Side-chain replacements in a nanobody against a bacterial 8-oxo-dGTP diphosphatase

The surface that the starting nanobody covered on this bacterial 8-oxo-dGTP diphosphatase was mostly β-strand, bordered by helices and the C-terminal tail. Acidic and basic side chains lay there beside exposed hydrophobic ones. All structures and changes in binding described here were computed, and none was measured.

Target sequence: MPITVTAAVIIDENKRLFLAKRKKNDTLGGFWEFPGGKLEPGEKPDKCLEREIKEELDFEIRAKAPFNFSYFEYGNKKILLLAYLCEYISGEARALECDDFGFFEKNDIASSKMPIAPADVALLNEIIERGLIK

Starting nanobody: QVQLVESGGGLVQAGGSLRLSCAASGSIDPTGSRGWYRQAPGKQRELVATIFDDGDAKYADSVKGRFTISRDNAKNTVYLQMNSLKPEDTAVYYCRHAEFVNYILVPYWGQGTQVTVSS

Numbering is sequential along each chain, with no antibody scheme applied. Every replacement was in the nanobody, and each mutant was made from and compared with the best design up to that point, called the working design.

1. With p.Phe52Tyr, the nanobody was expected to be a weaker binder. Phe52, in CDR2, had rested against target Arg62 and Ile89, whereas the mutant could not be placed reliably. The added hydroxyl may have been hard to accommodate there.

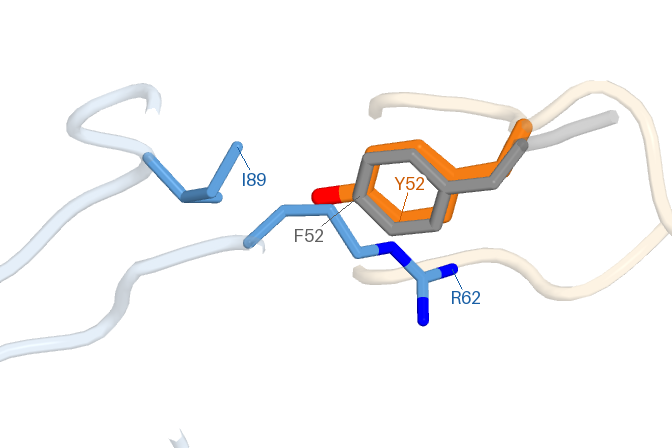
The p.Phe52Tyr replacement beside target Arg62 and Ile89, with the old side chain in gray, the new one in orange and target residues in blue. These views use one predicted model apiece and draw its polar contacts as dashes; the description keeps to bonds found in a majority of the models.

2. The combination of p.Gly32Ser, p.Asp56Asn and p.Phe100Tyr also gave a weaker predicted binder. Gly32 in CDR1 had grazed target Lys64, Asp56 in CDR2 had formed a salt bridge with target Arg62, and Phe100 in CDR3 had lain against target Lys64, Leu85 and Cys86. No dependable complex emerged. Losing the charge or adding polarity to the ring could have been costly, but the effects were inseparable.

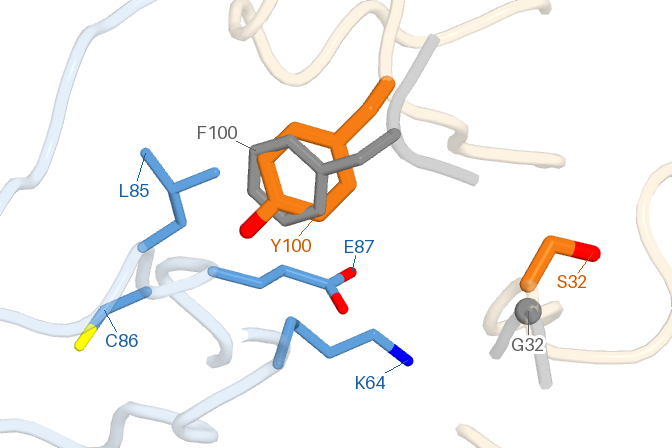
The p.Phe100Tyr and p.Gly32Ser replacements with target Lys64, Leu85, Cys86 and Glu87.

3. A mutant carrying p.Asp56Glu and p.Phe100Trp was expected to bind about as well as the working design. The longer Glu56 paired with target Lys47 as well as Arg62, but approached the like-charged target Glu50. Trp100 kept the phenylalanine's contacts and also reached target Glu87. Nanobody Asp53 gained a salt bridge to Arg62 while Asp54 lost its bridge to Lys47, so gains and losses may have cancelled.

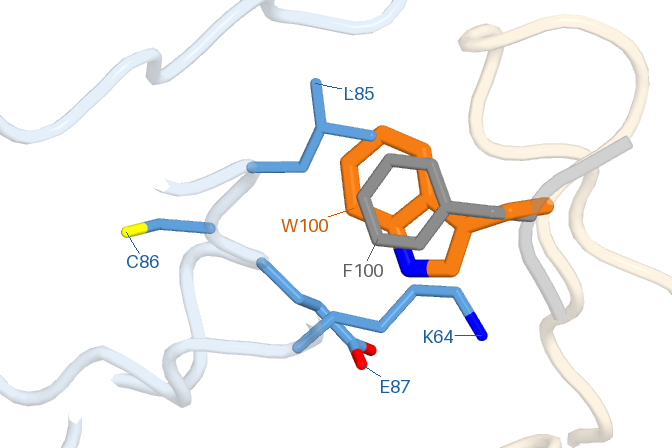
The p.Phe100Trp replacement with target Lys64, Leu85, Cys86 and Glu87.

4. Together, p.Phe52Gln and p.Pro107Lys were expected to make a stronger binder. Gln52 gave up the ring's contact with target Ile89, but stayed against Arg62 and hydrogen-bonded to Lys64. In CDR3, where proline had made no lasting contact, Lys107 formed a salt bridge with target Glu13. Either new polar interaction could have offset the loss of the bridge from nanobody Asp54 to target Lys47. This mutant became the working design.

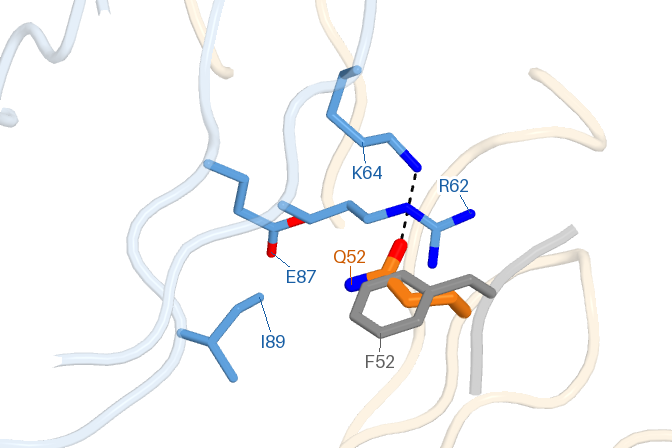
The p.Phe52Gln replacement with target Arg62, Lys64, Glu87 and Ile89.

5. A much weaker binder was predicted for p.Thr31Ser, p.Gln52Phe and p.Lys58Glu, and its position on the target was uncertain. Thr31 had bonded to target Lys64 through the backbone, which serine could in principle also do. Restoring Phe52 removed the amide that bonded to the same lysine. Lys58 had leaned on target Ile89, and a glutamate there may have been repelled by nearby target Glu60.

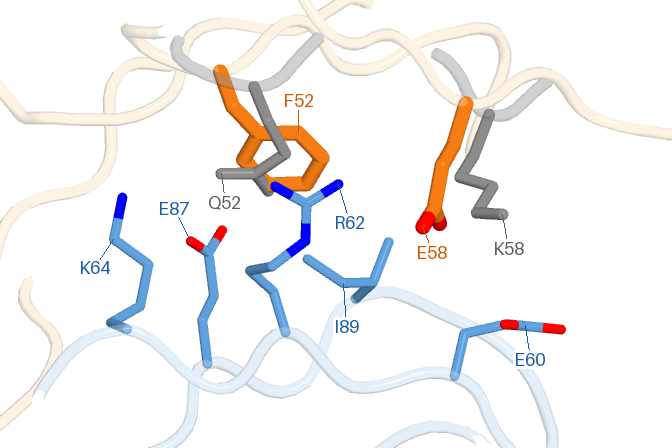
The p.Gln52Phe and p.Lys58Glu replacements with target Glu60, Arg62, Lys64, Glu87 and Ile89.

6. The mutant with p.Ser33Ala, p.Tyr103Leu, p.Ile104Thr and p.Lys107Gln was expected to be a far weaker binder. Tyr103 had nestled among target Phe67, Leu85, Arg130 and Leu132 and hydrogen-bonded to the arginine, while Ile104 only brushed Leu132. Leucine offered neither ring nor hydroxyl. The side chains linking Ser33 to target Glu87 and Lys107 to target Glu13 were gone too. With no trustworthy model, the loss could not be apportioned.

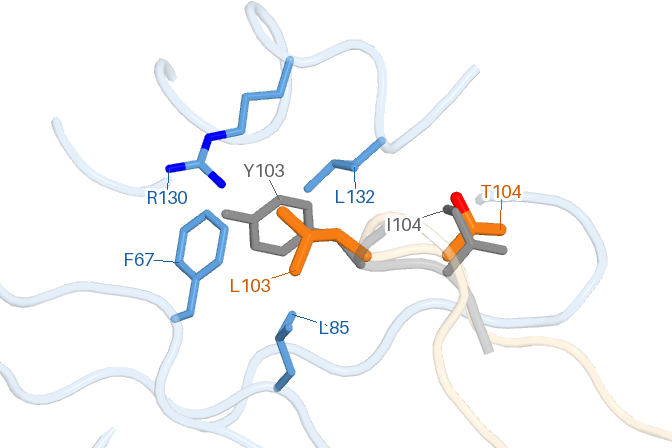
The p.Tyr103Leu and p.Ile104Thr replacements with target Phe67, Leu85, Arg130 and Leu132.

7. Combining p.Phe100Leu, p.Ile104Val and p.Leu105Tyr in CDR3 likewise produced a much weaker predicted binder. Phe100 had covered target Lys64, Leu85 and Cys86, Ile104 had been peripheral, and Leu105 had sat against target Glu87. The mutant found no convincing placement. Leucine may have filled the aromatic site poorly, or tyrosine may have crowded the glutamate.

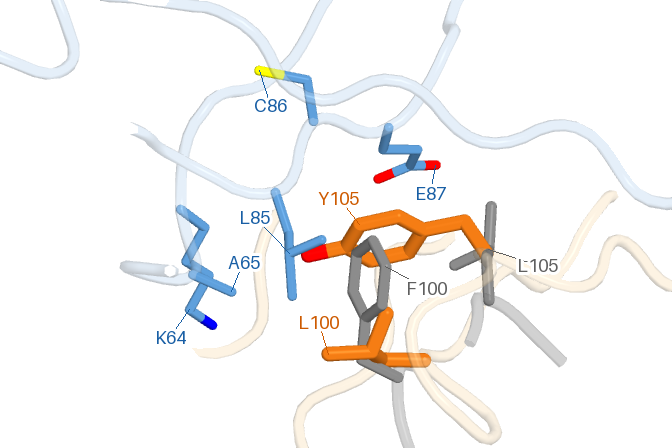
The p.Phe100Leu and p.Leu105Tyr replacements with target Lys64, Ala65, Leu85, Cys86 and Glu87.

8. After p.Thr31Asn, p.Ser33Ala and p.Phe100Tyr, the nanobody was expected to be a considerably weaker binder. It docked differently, and these positions left their partners around target Lys64 and Glu87. Asn31 now touched target Asn25, Ala33 touched target Glu97, and Tyr100 lay against target Arg22 and Asp26 while hydrogen-bonding to target Glu33. The shift suggested that the original site had become less suitable.

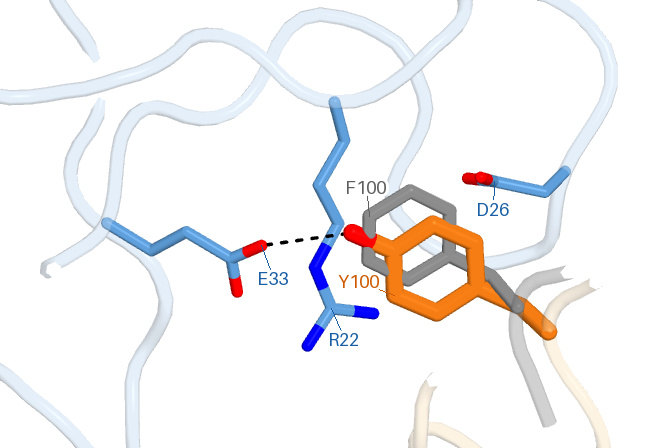
The p.Phe100Tyr replacement with target Arg22, Asp26 and Glu33, the earlier nanobody superposed on the mutant's pose.

9. On its own, p.Asp56Trp yielded a stronger predicted binder. In this background Asp56 had only skimmed target Arg62, whereas the indole lay against both Arg62 and Ile89, and nanobody Asp54 regained its salt bridge to target Lys47. A broad ring suits arginine's flat guanidinium and an aliphatic neighbor, and probably made better use of the position. Trp56 entered the working design.

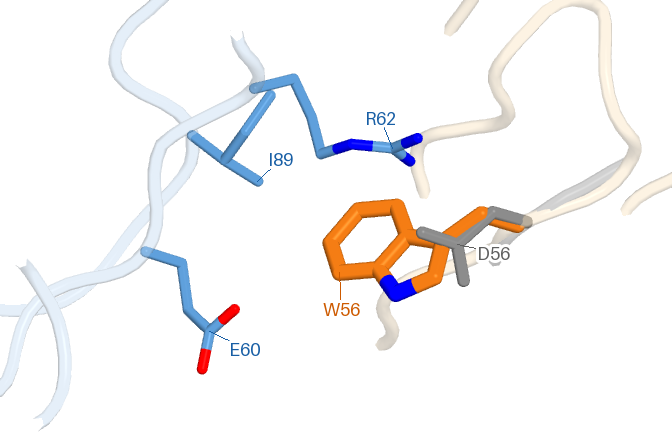
The p.Asp56Trp replacement with target Glu60, Arg62 and Ile89.

10. The single replacement p.Ser33Thr left the expected binding essentially unchanged. Threonine kept serine's hydrogen bond to target Glu87, fitted more closely against it and added a bond to target Lys64. Nanobody Asp54, however, lost its salt bridge to target Arg62, perhaps cancelling the benefit. The working design retained serine.

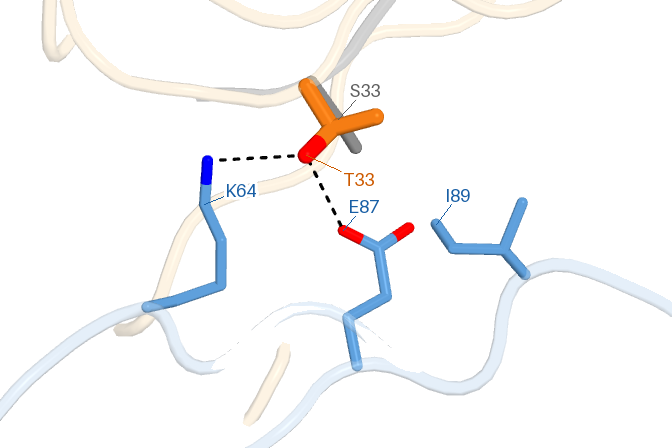
The p.Ser33Thr replacement with target Lys64, Glu87 and Ile89.

11. When p.Ser33Thr was joined by p.Trp56Asp, p.Lys58His and p.Asn102Asp, the result was expected to be a stronger binder. Thr33 again bonded to target Lys64 and Glu87. Asp56 exchanged the indole's contacts for a salt bridge to target Arg62, while nanobody Asp54 lost its bridges to Lys47 and Arg62. Lys58 had touched only target Ile89, but His58 also met Glu60 and hydrogen-bonded to Ser90. Asp102 lost asparagine's faint contact with target Leu132. Histidine was a plausible contributor, though never tested alone. All four replacements were carried forward.

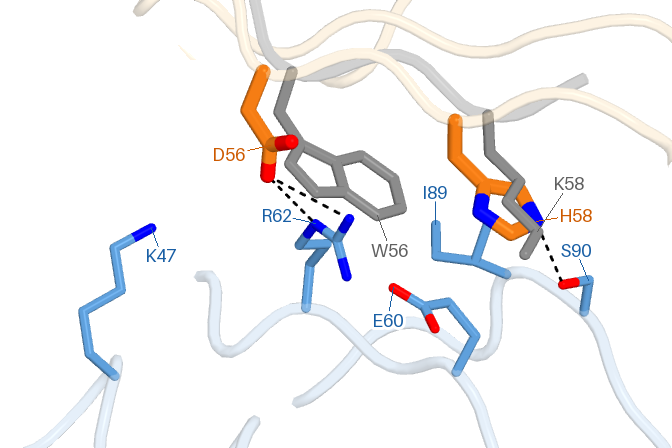
The p.Lys58His and p.Trp56Asp replacements with target Lys47, Glu60, Arg62, Ile89 and Ser90.

12. A stronger binder was also predicted for p.Thr31Arg, p.Arg34Met and p.Ala98Ser. Arg31 preserved the backbone bond to target Lys64, and neither residue at position 34 engaged the target steadily, so the contacts explained little about these replacements. Ala98 had scarcely reached target Glu87, whereas Ser98 hydrogen-bonded to it. That bond may have helped, although Thr33 lost its close fit against the glutamate. The mutant became the working design.

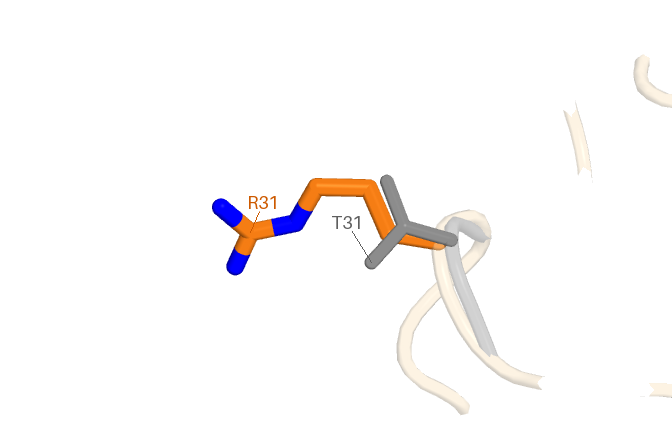
The p.Thr31Arg replacement, with no target residue near enough to be drawn.

13. Introducing p.Asp56Tyr was expected to make a weaker binder. Asp56 now bridged target Lys47 and Arg62, despite the proximity of target Glu50. Tyrosine lay against Arg62 and hydrogen-bonded to target Glu60, and nanobody His58 settled against target Ser90, but the salt bridges were lost. Unlike the earlier tryptophan, this ring displaced a well-engaged aspartate and did not cover Ile89, which may explain the difference.

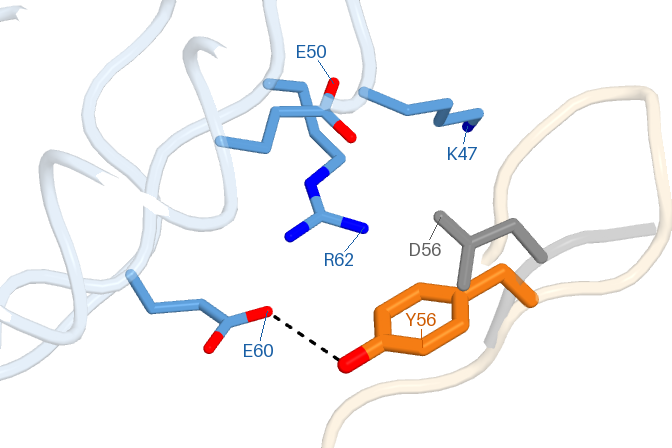
The p.Asp56Tyr replacement with target Lys47, Glu50, Glu60 and Arg62.

14. With p.Arg31Ser, p.Thr33Ser, p.Gln52Phe and p.His58Glu, the nanobody was expected to be a much weaker binder and could not be reliably docked. The old residues at 31, 33 and 52 had all bonded to target Lys64, and His58 had engaged target Glu60, Ile89 and Ser90. As in mutant 5, losing the glutamine amide or placing an acid near Glu60 could have been responsible.

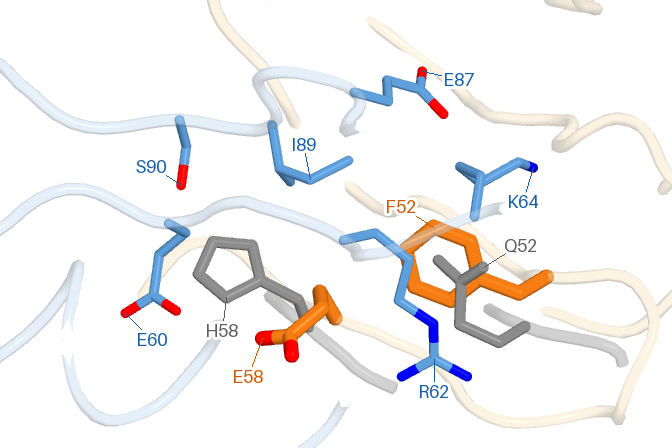
The p.His58Glu and p.Gln52Phe replacements with target Glu60, Arg62, Lys64, Glu87, Ile89 and Ser90.

15. The set p.His58Gly, p.Phe100Trp and p.Leu105Tyr gave a far weaker predicted binder, with no credible complex. Glycine removed the side chain that met target Glu60, Ile89 and Ser90, while larger rings replaced Phe100 beside target Leu85 and Leu105 beside target Glu87. Since mutant 3 had accommodated Trp100, the other replacements were likelier causes.

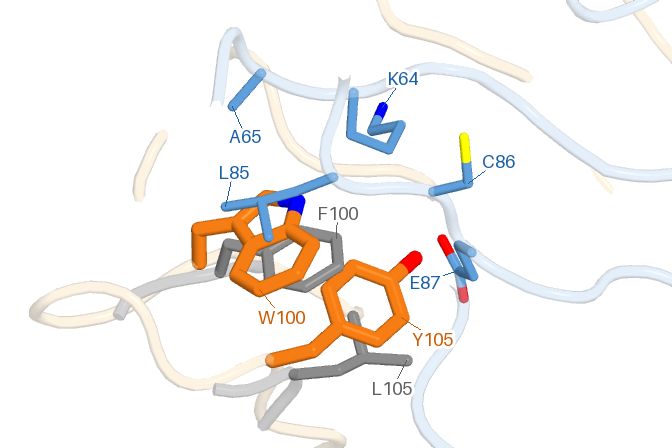
The p.Phe100Trp and p.Leu105Tyr replacements with target Lys64, Ala65, Leu85, Cys86 and Glu87, the mutant superposed on the working design's pose.

Mutant 12 was the best design overall. It was expected to be a far stronger binder than the starting nanobody, and its interface was modelled with confidence.

Final nanobody: QVQLVESGGGLVQAGGSLRLSCAASGSIDPRGTMGWYRQAPGKQRELVATIQDDGDAHYADSVKGRFTISRDNAKNTVYLQMNSLKPEDTAVYYCRHSEFVDYILVKYWGQGTQVTVSS

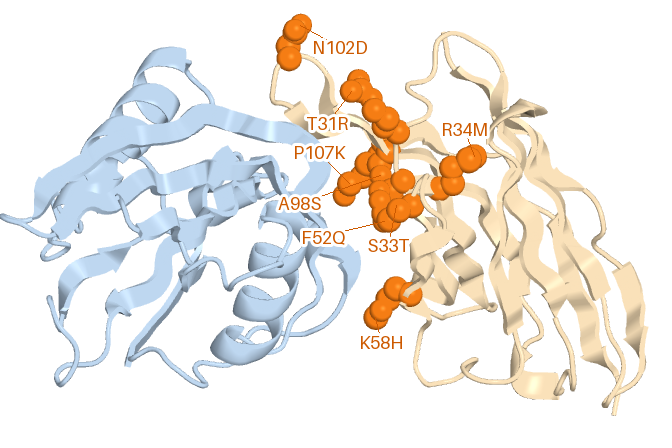
The final complex, with the target in pale blue, the nanobody in pale orange and side chains differing from the start as orange spheres.

The predictions favored polar partners for target Lys64 and Glu87. The lysine was met by the backbone at nanobody position 31, a hydroxyl at 33 and an amide at 52, and the glutamate by hydroxyls at 33 and 98 and the charge of Arg96. They also favored aspartates at 54 and 56 facing target Lys47 and Arg62, with tryptophan useful at 56 where aspartate was loosely engaged, and histidine at 58 beside target Glu60, Ile89 and Ser90. In CDR3 they supported keeping Phe100 and Tyr103 over the hydrophobic patch around target Leu85, and Leu105 against Glu87. The Lys107 salt bridge was absent from the final interface.

The clearest replacements to avoid were tyrosine at 52 and tyrosine in place of a salt-bridged Asp56. Alanine at 33, glutamate or glycine at 58, tyrosine or leucine at 100, leucine at 103 and tyrosine at 105 appeared only in weaker predicted binders, but always alongside other changes, so the case against each was less certain.